# Substitutions in a minibinder against a Saccharomycetales 5'-deoxynucleotidase

The target was a 5'-deoxynucleotidase from Saccharomycetales.

Target sequence: MSIWKPEDHVPQEIKDLLAEEQPNYVMAFLNVVQLLKIQKRTGWLDFGINECESISDHMYRMGITSMMIKDPKVNKDACVRIALVHDLAESLVGDITPNDPVGKDEKHRRELDTINYLCDTFIAKYNEEAARQVLDDWLAYENVSTLEARYVKDIDKFEMLVQCFEYEKKYNAAKNLDQFWSAMSSIKTDEVKSWADDLFKRRTAFFKEHAK

Starting binder sequence: SEEEDAAFDQRLLKLTFDFFNDDDDDDPEEDLLDFVRGLSGAQRRRMRAVLEKNMSPRQMVAFEALLRRA

Here is the predicted structure of the unmutated complex.
Amino acid sequence: MSIWKPEDHVPQEIKDLLAEEQPNYVMAFLNVVQLLKIQKRTGWLDFGINECESISDHMYRMGITSMMIKDPKVNKDACVRIALVHDLAESLVGDITPNDPVGKDEKHRRELDTINYLCDTFIAKYNEEAARQVLDDWLAYENVSTLEARYVKDIDKFEMLVQCFEYEKKYNAAKNLDQFWSAMSSIKTDEVKSWADDLFKRRTAFFKEHAK
Amino acid sequence: SEEEDAAFDQRLLKLTFDFFNDDDDDDPEEDLLDFVRGLSGAQRRRMRAVLEKNMSPRQMVAFEALLRRA
């Protein structure tokens, strides 16, 4: 029986780097991160938006957005870190959807195994403290265990909606992306909700003008 | 009524979003199944029309597989 393992999904070029007598583990890790820069977001591809953002484009804009938080109770530096690592496991796991023959528990197992593998095999070989931080930030997001993680969960939804509206405008309302706006009710923090409410008002106005 | 139809569509789209996307609920799949199990024949016809308008082909495949369990 074949069990999904992260090491089976590492490109050979990266495996060759790890096999060197003295690997540059920083460079090898960045080669894994490159996989996030070349994978397009499945959600947009499913709706025929073929020239769409990568996974890393989304993560980057979430990090930038995290800097905008005004709430003084929030450690914004932690939000930026969480945003930059929260989808790191997708580098090897890919973007699993419900129509894949992979249940939620198995998806979680693959992602957890992958983040542990990346932390142990790449990051910790150079910097153990960084490996611990990446794992902790990833787990905080996965478990929604901190206020910072709650903010980043909200920013994930908000960034998606900003991108969604940009595509709706680009395609002149020709593509039906309404389902994504159901995410509005998933945004919990007051600050991010205020950003999303304004965005939604602008979208509503846009569709009134273009629906004639 | 038009107001009842809009509320139905909104509830349905939220449940399907939670099923297809990251959700903090305990069991978004079971919540969607429970909703579907409670529908009249007319509501099921409306559900299919709303989903066909809003879901990608890949999402429709996953939804149909879920329905076979209902």
């Amino acid at each position: 029986m074949s069990i999904w393992k992260p090491e089976d999904h590492v490109p050979q070029e990266i495996k060759d780097l790890l096999a060197e007598e003295q690997p540059n583990y920083v460079m090898a890790f960045l080669n894994v991160v490159q996989l996030l820069k070349i994978q397009k977001r499945t959600g947009w591809l499913d709706f025929g938006i073929n020239e769409c953002e990568s996974i890393s484009d989304h993560m980057y804009r979430m990090g930038i957005t995290s800097m905008m938080i005004k709430d003084p109770k929030v450690n914004k530096d932690a939000c930026v870190r969480i945003a930059l690592v929260h989808d790191l496991a997708e580098s090897l796991v890919g973007d699993i959807t419900p129509n894949d023959p992979v249940g939620k528990d198995e998806k979680h197992r693959r992602e957890l195994d992958t983040i542990n593998y990346l932390c142990d095999t790449f990051i910790a070989k150079y910097n153990e403290e960084a490996a611990r931080q990446v794992l902790d930030d990833w787990l905080a997001y996965e478990n929604v265990s901190t206020l910072e993680a709650r903010y980043v969960k909200d920013i994930d939804k908000f960034e998606m909606l900003v991108q969604c509206f940009e595509y709706e405008k680009k395609y002149n309302a020709a593509k039906n992306l309404d389902q994504f706006w159901s995410a509005m009710s998933s945004i919990k923090t007051d600050e991010v909700k205020s950003w999303a409410d304004d965005l939604f008002k602008r979208r509503t106005a846009f569709f009134k003008e273009h629906a004639k | 009524s038009e107001e009842e139809d809009a509320a139905f569509d909104q509830r349905l789209l939220k449940l399907t979003f939670d099923f297809f996307n990251d959700d903090d609920d305990d069991d978004p799949e079971e919540d969607l199944l429970d909703f579907v199990r409670g529908l009249s024949g007319a509501q099921r016809r409306r559900m299919r029309a709303v989903l066909e308008k809003n879901m990608s082909p890949r999402q429709m495949v996953a939804f149909e597989a879920l329905l076979r369990r209902a």

All structures and effects on binding described here were predicted by computation, and none was measured experimentally.

## K14Y

In helix 1 of the binder, K14 hydrogen-bonded to target S185 and S186. Relative to the parent (the best design so far, here the starting one), K14Y weakened the predicted association. The mutant could not be placed reliably on the target, so loss of those bonds was only a possible cause.

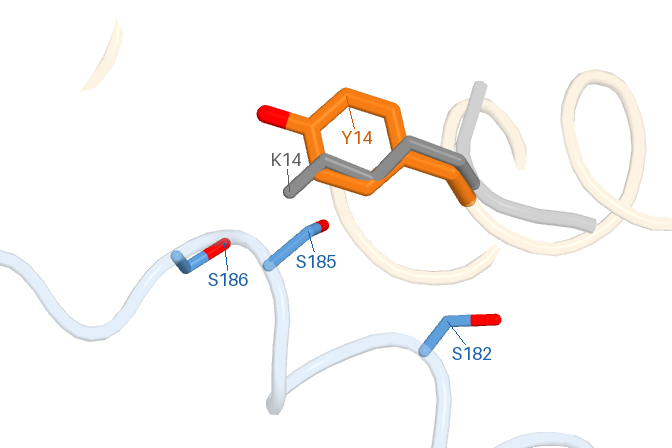
K14Y is shown near target S182, S185 and S186, with the old side chain gray, the new one orange and target residues blue. Throughout, dashed lines are the polar contacts of just the one model drawn; the text follows the consensus of the predictions, so the two can differ.

## A62G

Binder A62, in helix 4, rested against target N99. A62G was of interest because it scarcely moved predicted binding, and the parent was retained. The glycine formed a backbone hydrogen bond to N99, which, with new salt bridges elsewhere, may have offset the lost packing.

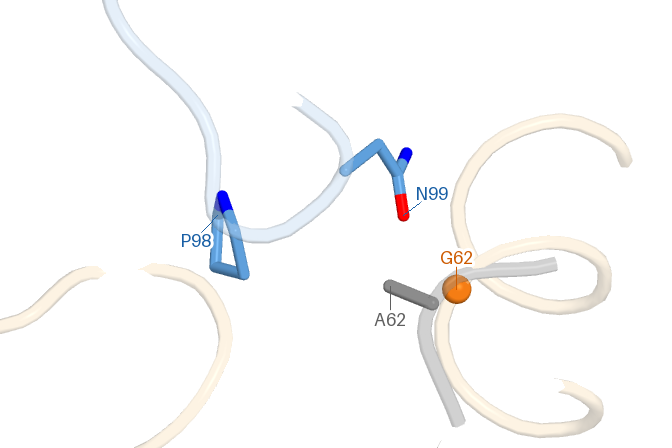
A62G is shown with target P98 and N99.

## S56P

S56, in the binder loop before helix 4, lay against target D46 and F47. Introducing S56P gave a large improvement in predicted binding, and this mutant became the parent. Proline touched the same residues, while binder K14 and F17 gained packing against target S182 and Q179, respectively. The ring probably stiffened the loop in a suitable shape while offering F47 a nonpolar surface.

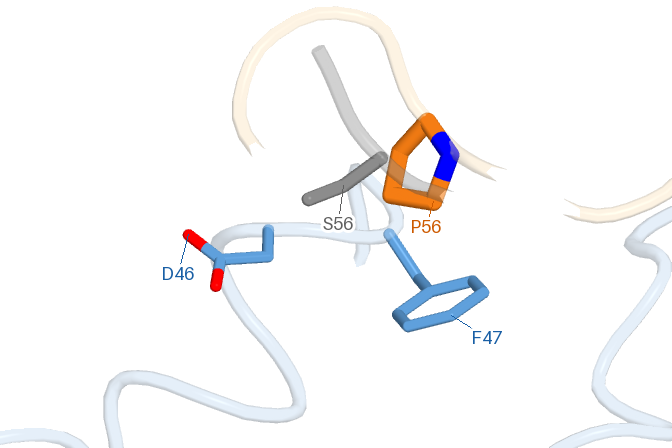
S56P is shown with target D46 and F47.

## Q10R

Binder Q10, in helix 1, had no persistent contact with the target. Compared with the parent, Q10R left the modelled association essentially unaltered and was not kept. Arginine also found no steady partner, which probably made the added charge immaterial.

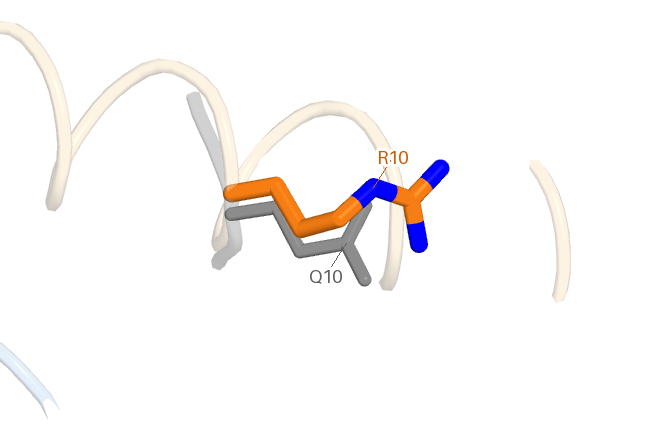
Q10R is shown with no target residue near enough to draw.

## Q59H

In helix 4, binder Q59 packed against target F47 and hydrogen-bonded to target Q179. Q59H was informative in that it impaired predicted binding. Histidine retained F47 but bonded to target D46 instead of Q179, suggesting that the link to Q179 was the more useful one.

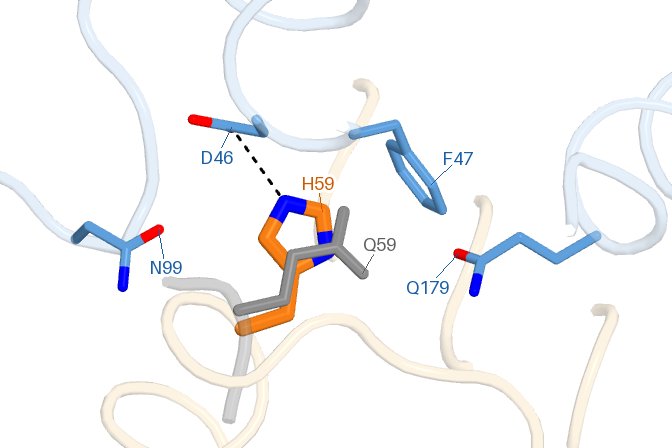
Q59H is shown among target D46, F47, N99 and Q179.

## D26T

Binder loop residue D26 made a backbone hydrogen bond to target K104. Introducing D26T produced no real shift in computed binding, and the parent stood. Threonine kept the bond, as expected of a contact that depends little on the side chain.

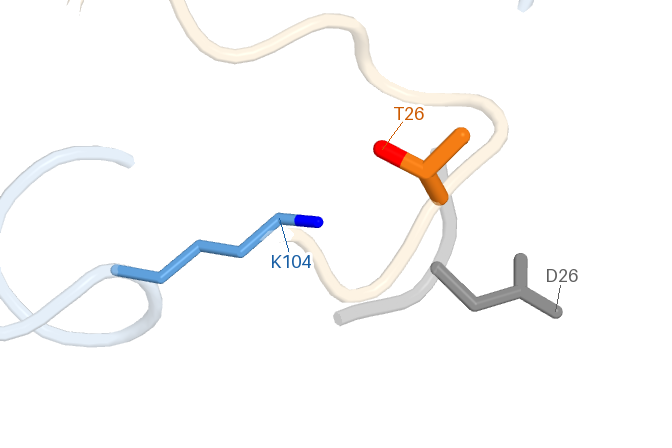
D26T is shown beside target K104.

## P56V

The parent's P56 sat against target D46 and F47. Relative to that design, P56V greatly weakened the predicted association. Valine still touched both residues, but helix 1 lost packing against target Q179 and S182. A nonpolar side chain of similar size was thus insufficient, pointing to proline's backbone constraint.

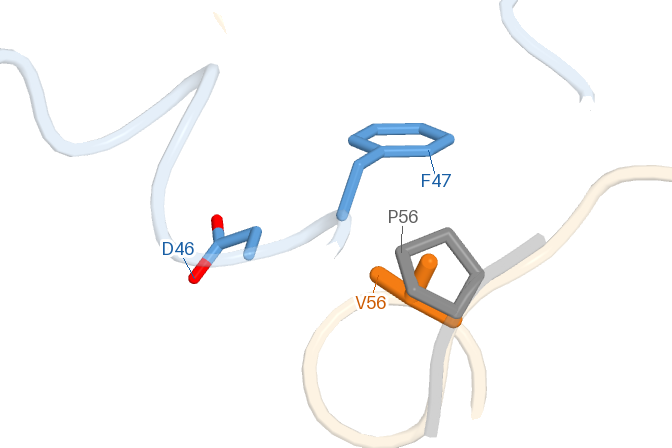
P56V is shown with target D46 and F47.

## F20T and A62I

Binder F20, in helix 1, contacted target P98, and binder A62 by now touched both P98 and N99. The pair F20T and A62I merited attention because it severely impaired modelled binding. T20 only grazed target Q179, I62 kept P98 alone, and binder R58 lost its hold on N99. Removing the aromatic ring or crowding position 62 could each have been responsible, but neither substitution was tested alone.

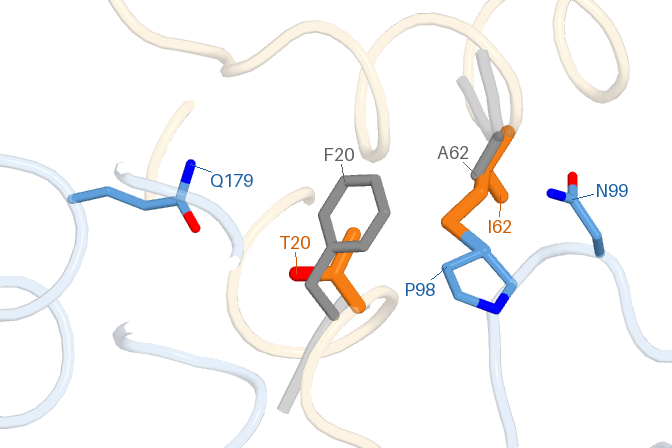
F20T and A62I are shown with target P98, N99 and Q179.

## P56L

P56L replaced the binder proline lying against target D46 and F47. Its introduction brought a steep decline in predicted binding. Leucine kept those neighbours, but the binder shifted, separating its K14 from target S186 and its F17 from target M160. New hydrogen bonds from binder D18 and N21 apparently did not compensate for a bulkier residue with a freer backbone.

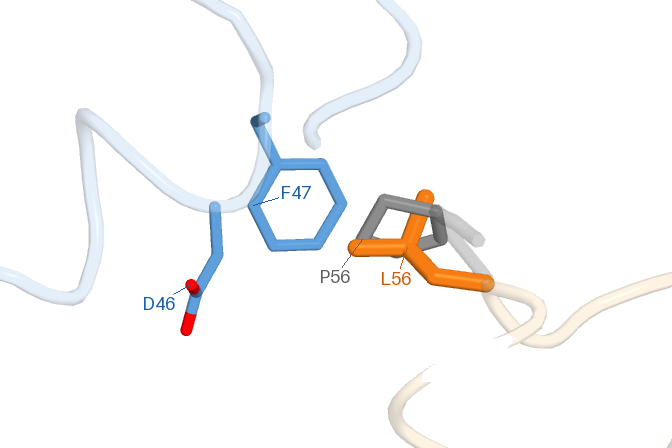
P56L is shown against target D46 and F47.

## L51A

Binder L51, in helix 3, made no lasting target contact. Relative to the parent, L51A strengthened the computed association and was carried forward. Alanine made no lasting contact either, and binder D24 lost its salt bridge to target R150, so the contacts did not explain the gain.

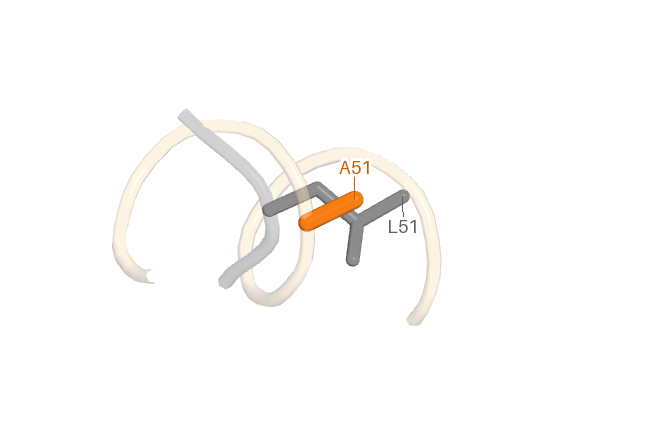
L51A is shown without target residues, none being close enough.

## K14W

Binder K14 engaged target S182 through packing and a backbone hydrogen bond, and also bonded to S186. K14W was notable because it sharply impaired predicted binding. Tryptophan preserved only the packing on S182. Together with K14Y, this suggested that the serine-rich patch suited a flexible hydrogen-bond donor better than a bulky aromatic ring.

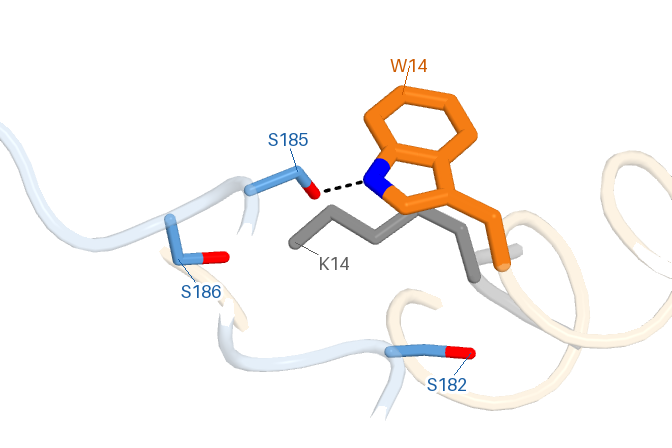
K14W is shown with target S182, S185 and S186.

## D22N

Binder loop residue D22 formed a salt bridge with target K107. With D22N introduced, predicted binding stayed about level, and the parent was unchanged. The neutral amide only brushed K107, implying that the bridge contributed little overall.

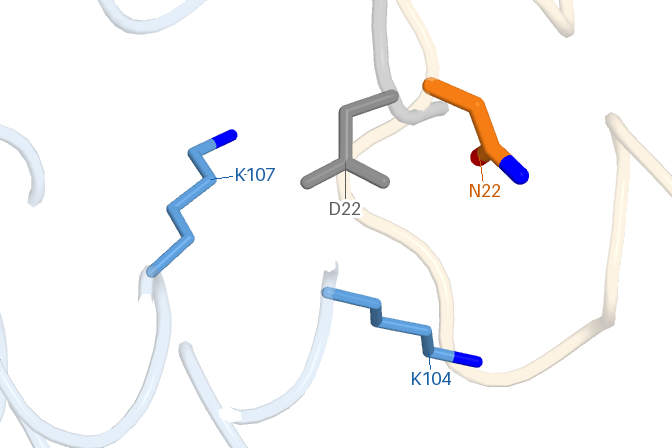
D22N is shown with target K104 and K107.

## M55L

M55, next to the binder's loop proline, made only marginal contact with target Q179. Compared with the parent, M55L strengthened the predicted association and was adopted. Leucine's own contact remained marginal, but binder L13 gained packing on target D178 and Q179, and binder T16 hydrogen-bonded to Q179. The benefit may have come indirectly, through better seating of helix 1.

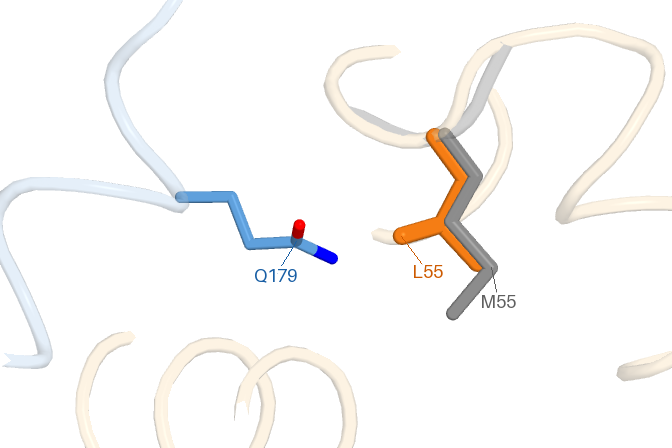
M55L is shown near target Q179.

## P56R

Binder P56 still rested on target D46 and F47. P56R was instructive because it greatly impaired predicted binding. No reliable bound arrangement emerged, although arginine could in principle have paired with D46. Loss of proline's rigidity was again a plausible cause.

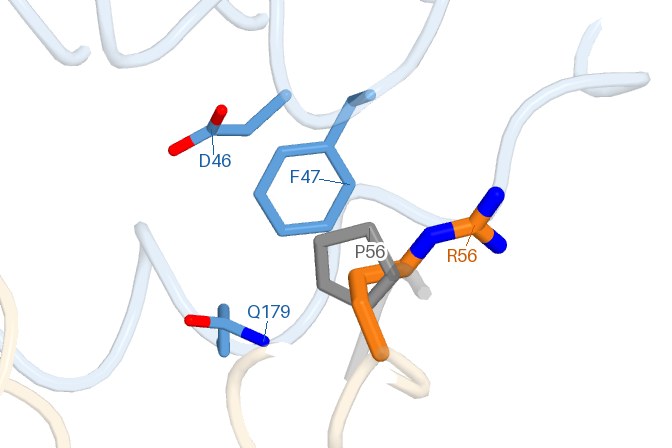
P56R is shown with target D46, F47 and Q179.

## D22N in the M55L parent

In this parent, binder D22 both packed against target K107 and formed a salt bridge with it. Introducing D22N yielded no appreciable shift in modelled binding, and the mutant was set aside. Asparagine had no stable target contact, again suggesting that the K107 interaction was dispensable.

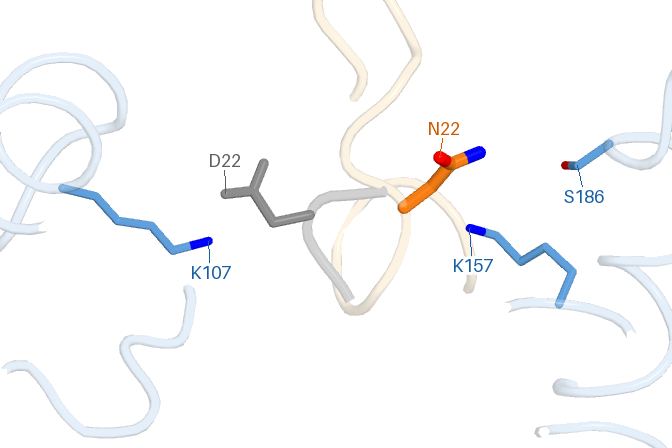
D22N is shown with target K107, K157 and S186.

## D22N and D25V

Binder D22 paired with target K107, while D25, in the same acidic loop, made a backbone hydrogen bond to target K104. Relative to the parent, D22N with D25V strengthened the predicted association, and both were carried forward. N22 bonded to target S186 and binder D23 to target Y141, whereas V25 had no steady partner. Since D22N alone had been neutral, the gain appeared to require D25V, by itself or in combination, perhaps through reshaping of the loop.

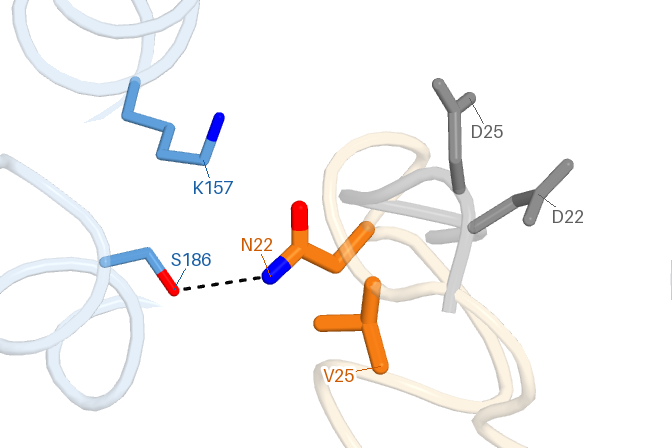
D22N and D25V are shown with target K157 and S186, the old binder being overlaid on the new pose.

## F17A

In helix 1, binder F17 nestled among target M160, Q179, F180, S182 and A183. F17A deserved notice because it strongly impaired computed binding. Alanine reached only Q179, and binder K14 lost its hydrogen bonds to target S182 and S186. A methyl group was presumably too small to fill this partly hydrophobic site and anchor the helix.

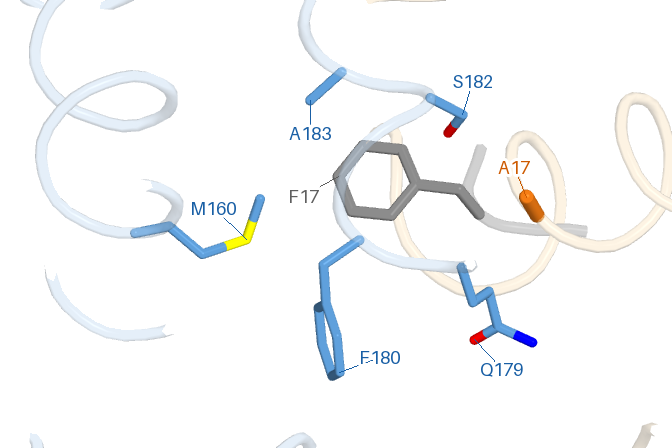
F17A is shown among target M160, Q179, F180, S182 and A183.

## Final design and target preferences

The best design carried D22N, D25V, L51A, M55L and S56P. It was predicted to bind far better than the starting design, with a confidently modelled interface.

Final binder sequence: SEEEDAAFDQRLLKLTFDFFNNDDVDDPEEDLLDFVRGLSGAQRRRMRAVAEKNLPPRQMVAFEALLRRA

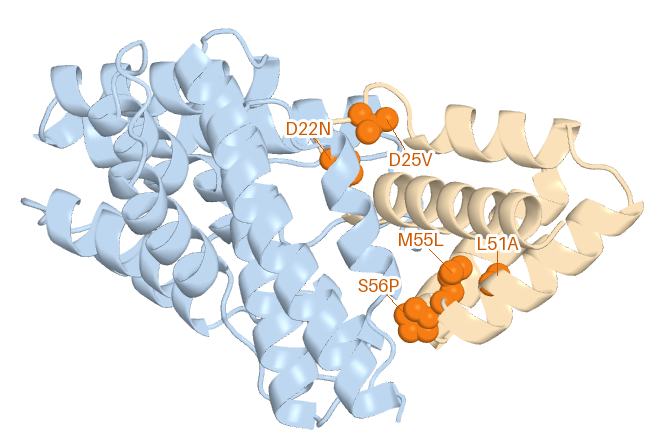
The whole final complex is shown with the target pale blue, the binder pale orange and side chains that differ from the start as orange spheres.

The predictions favored a binder with a large aromatic residue at position 17, against target M160 and F180, and a flexible donor such as lysine at 14, beside target S182 and S186. They also favored proline at 56, on target D46 and F47, and glutamine at 59, linking target F47 and Q179. Phenylalanine at 20 and a small residue at 62 suited target P98 and N99, although their contributions were not separated. Alanine at 51, leucine at 55 and the N22 and V25 pair helped despite little direct contact. Binder D23, D24 and R58 formed salt bridges in the final model but were never varied.

The predictions argued against aromatic residues at 14, truncation at 17, histidine at 59, F20T combined with A62I, and replacement of the proline at 56, even by residues that touched the same target surface.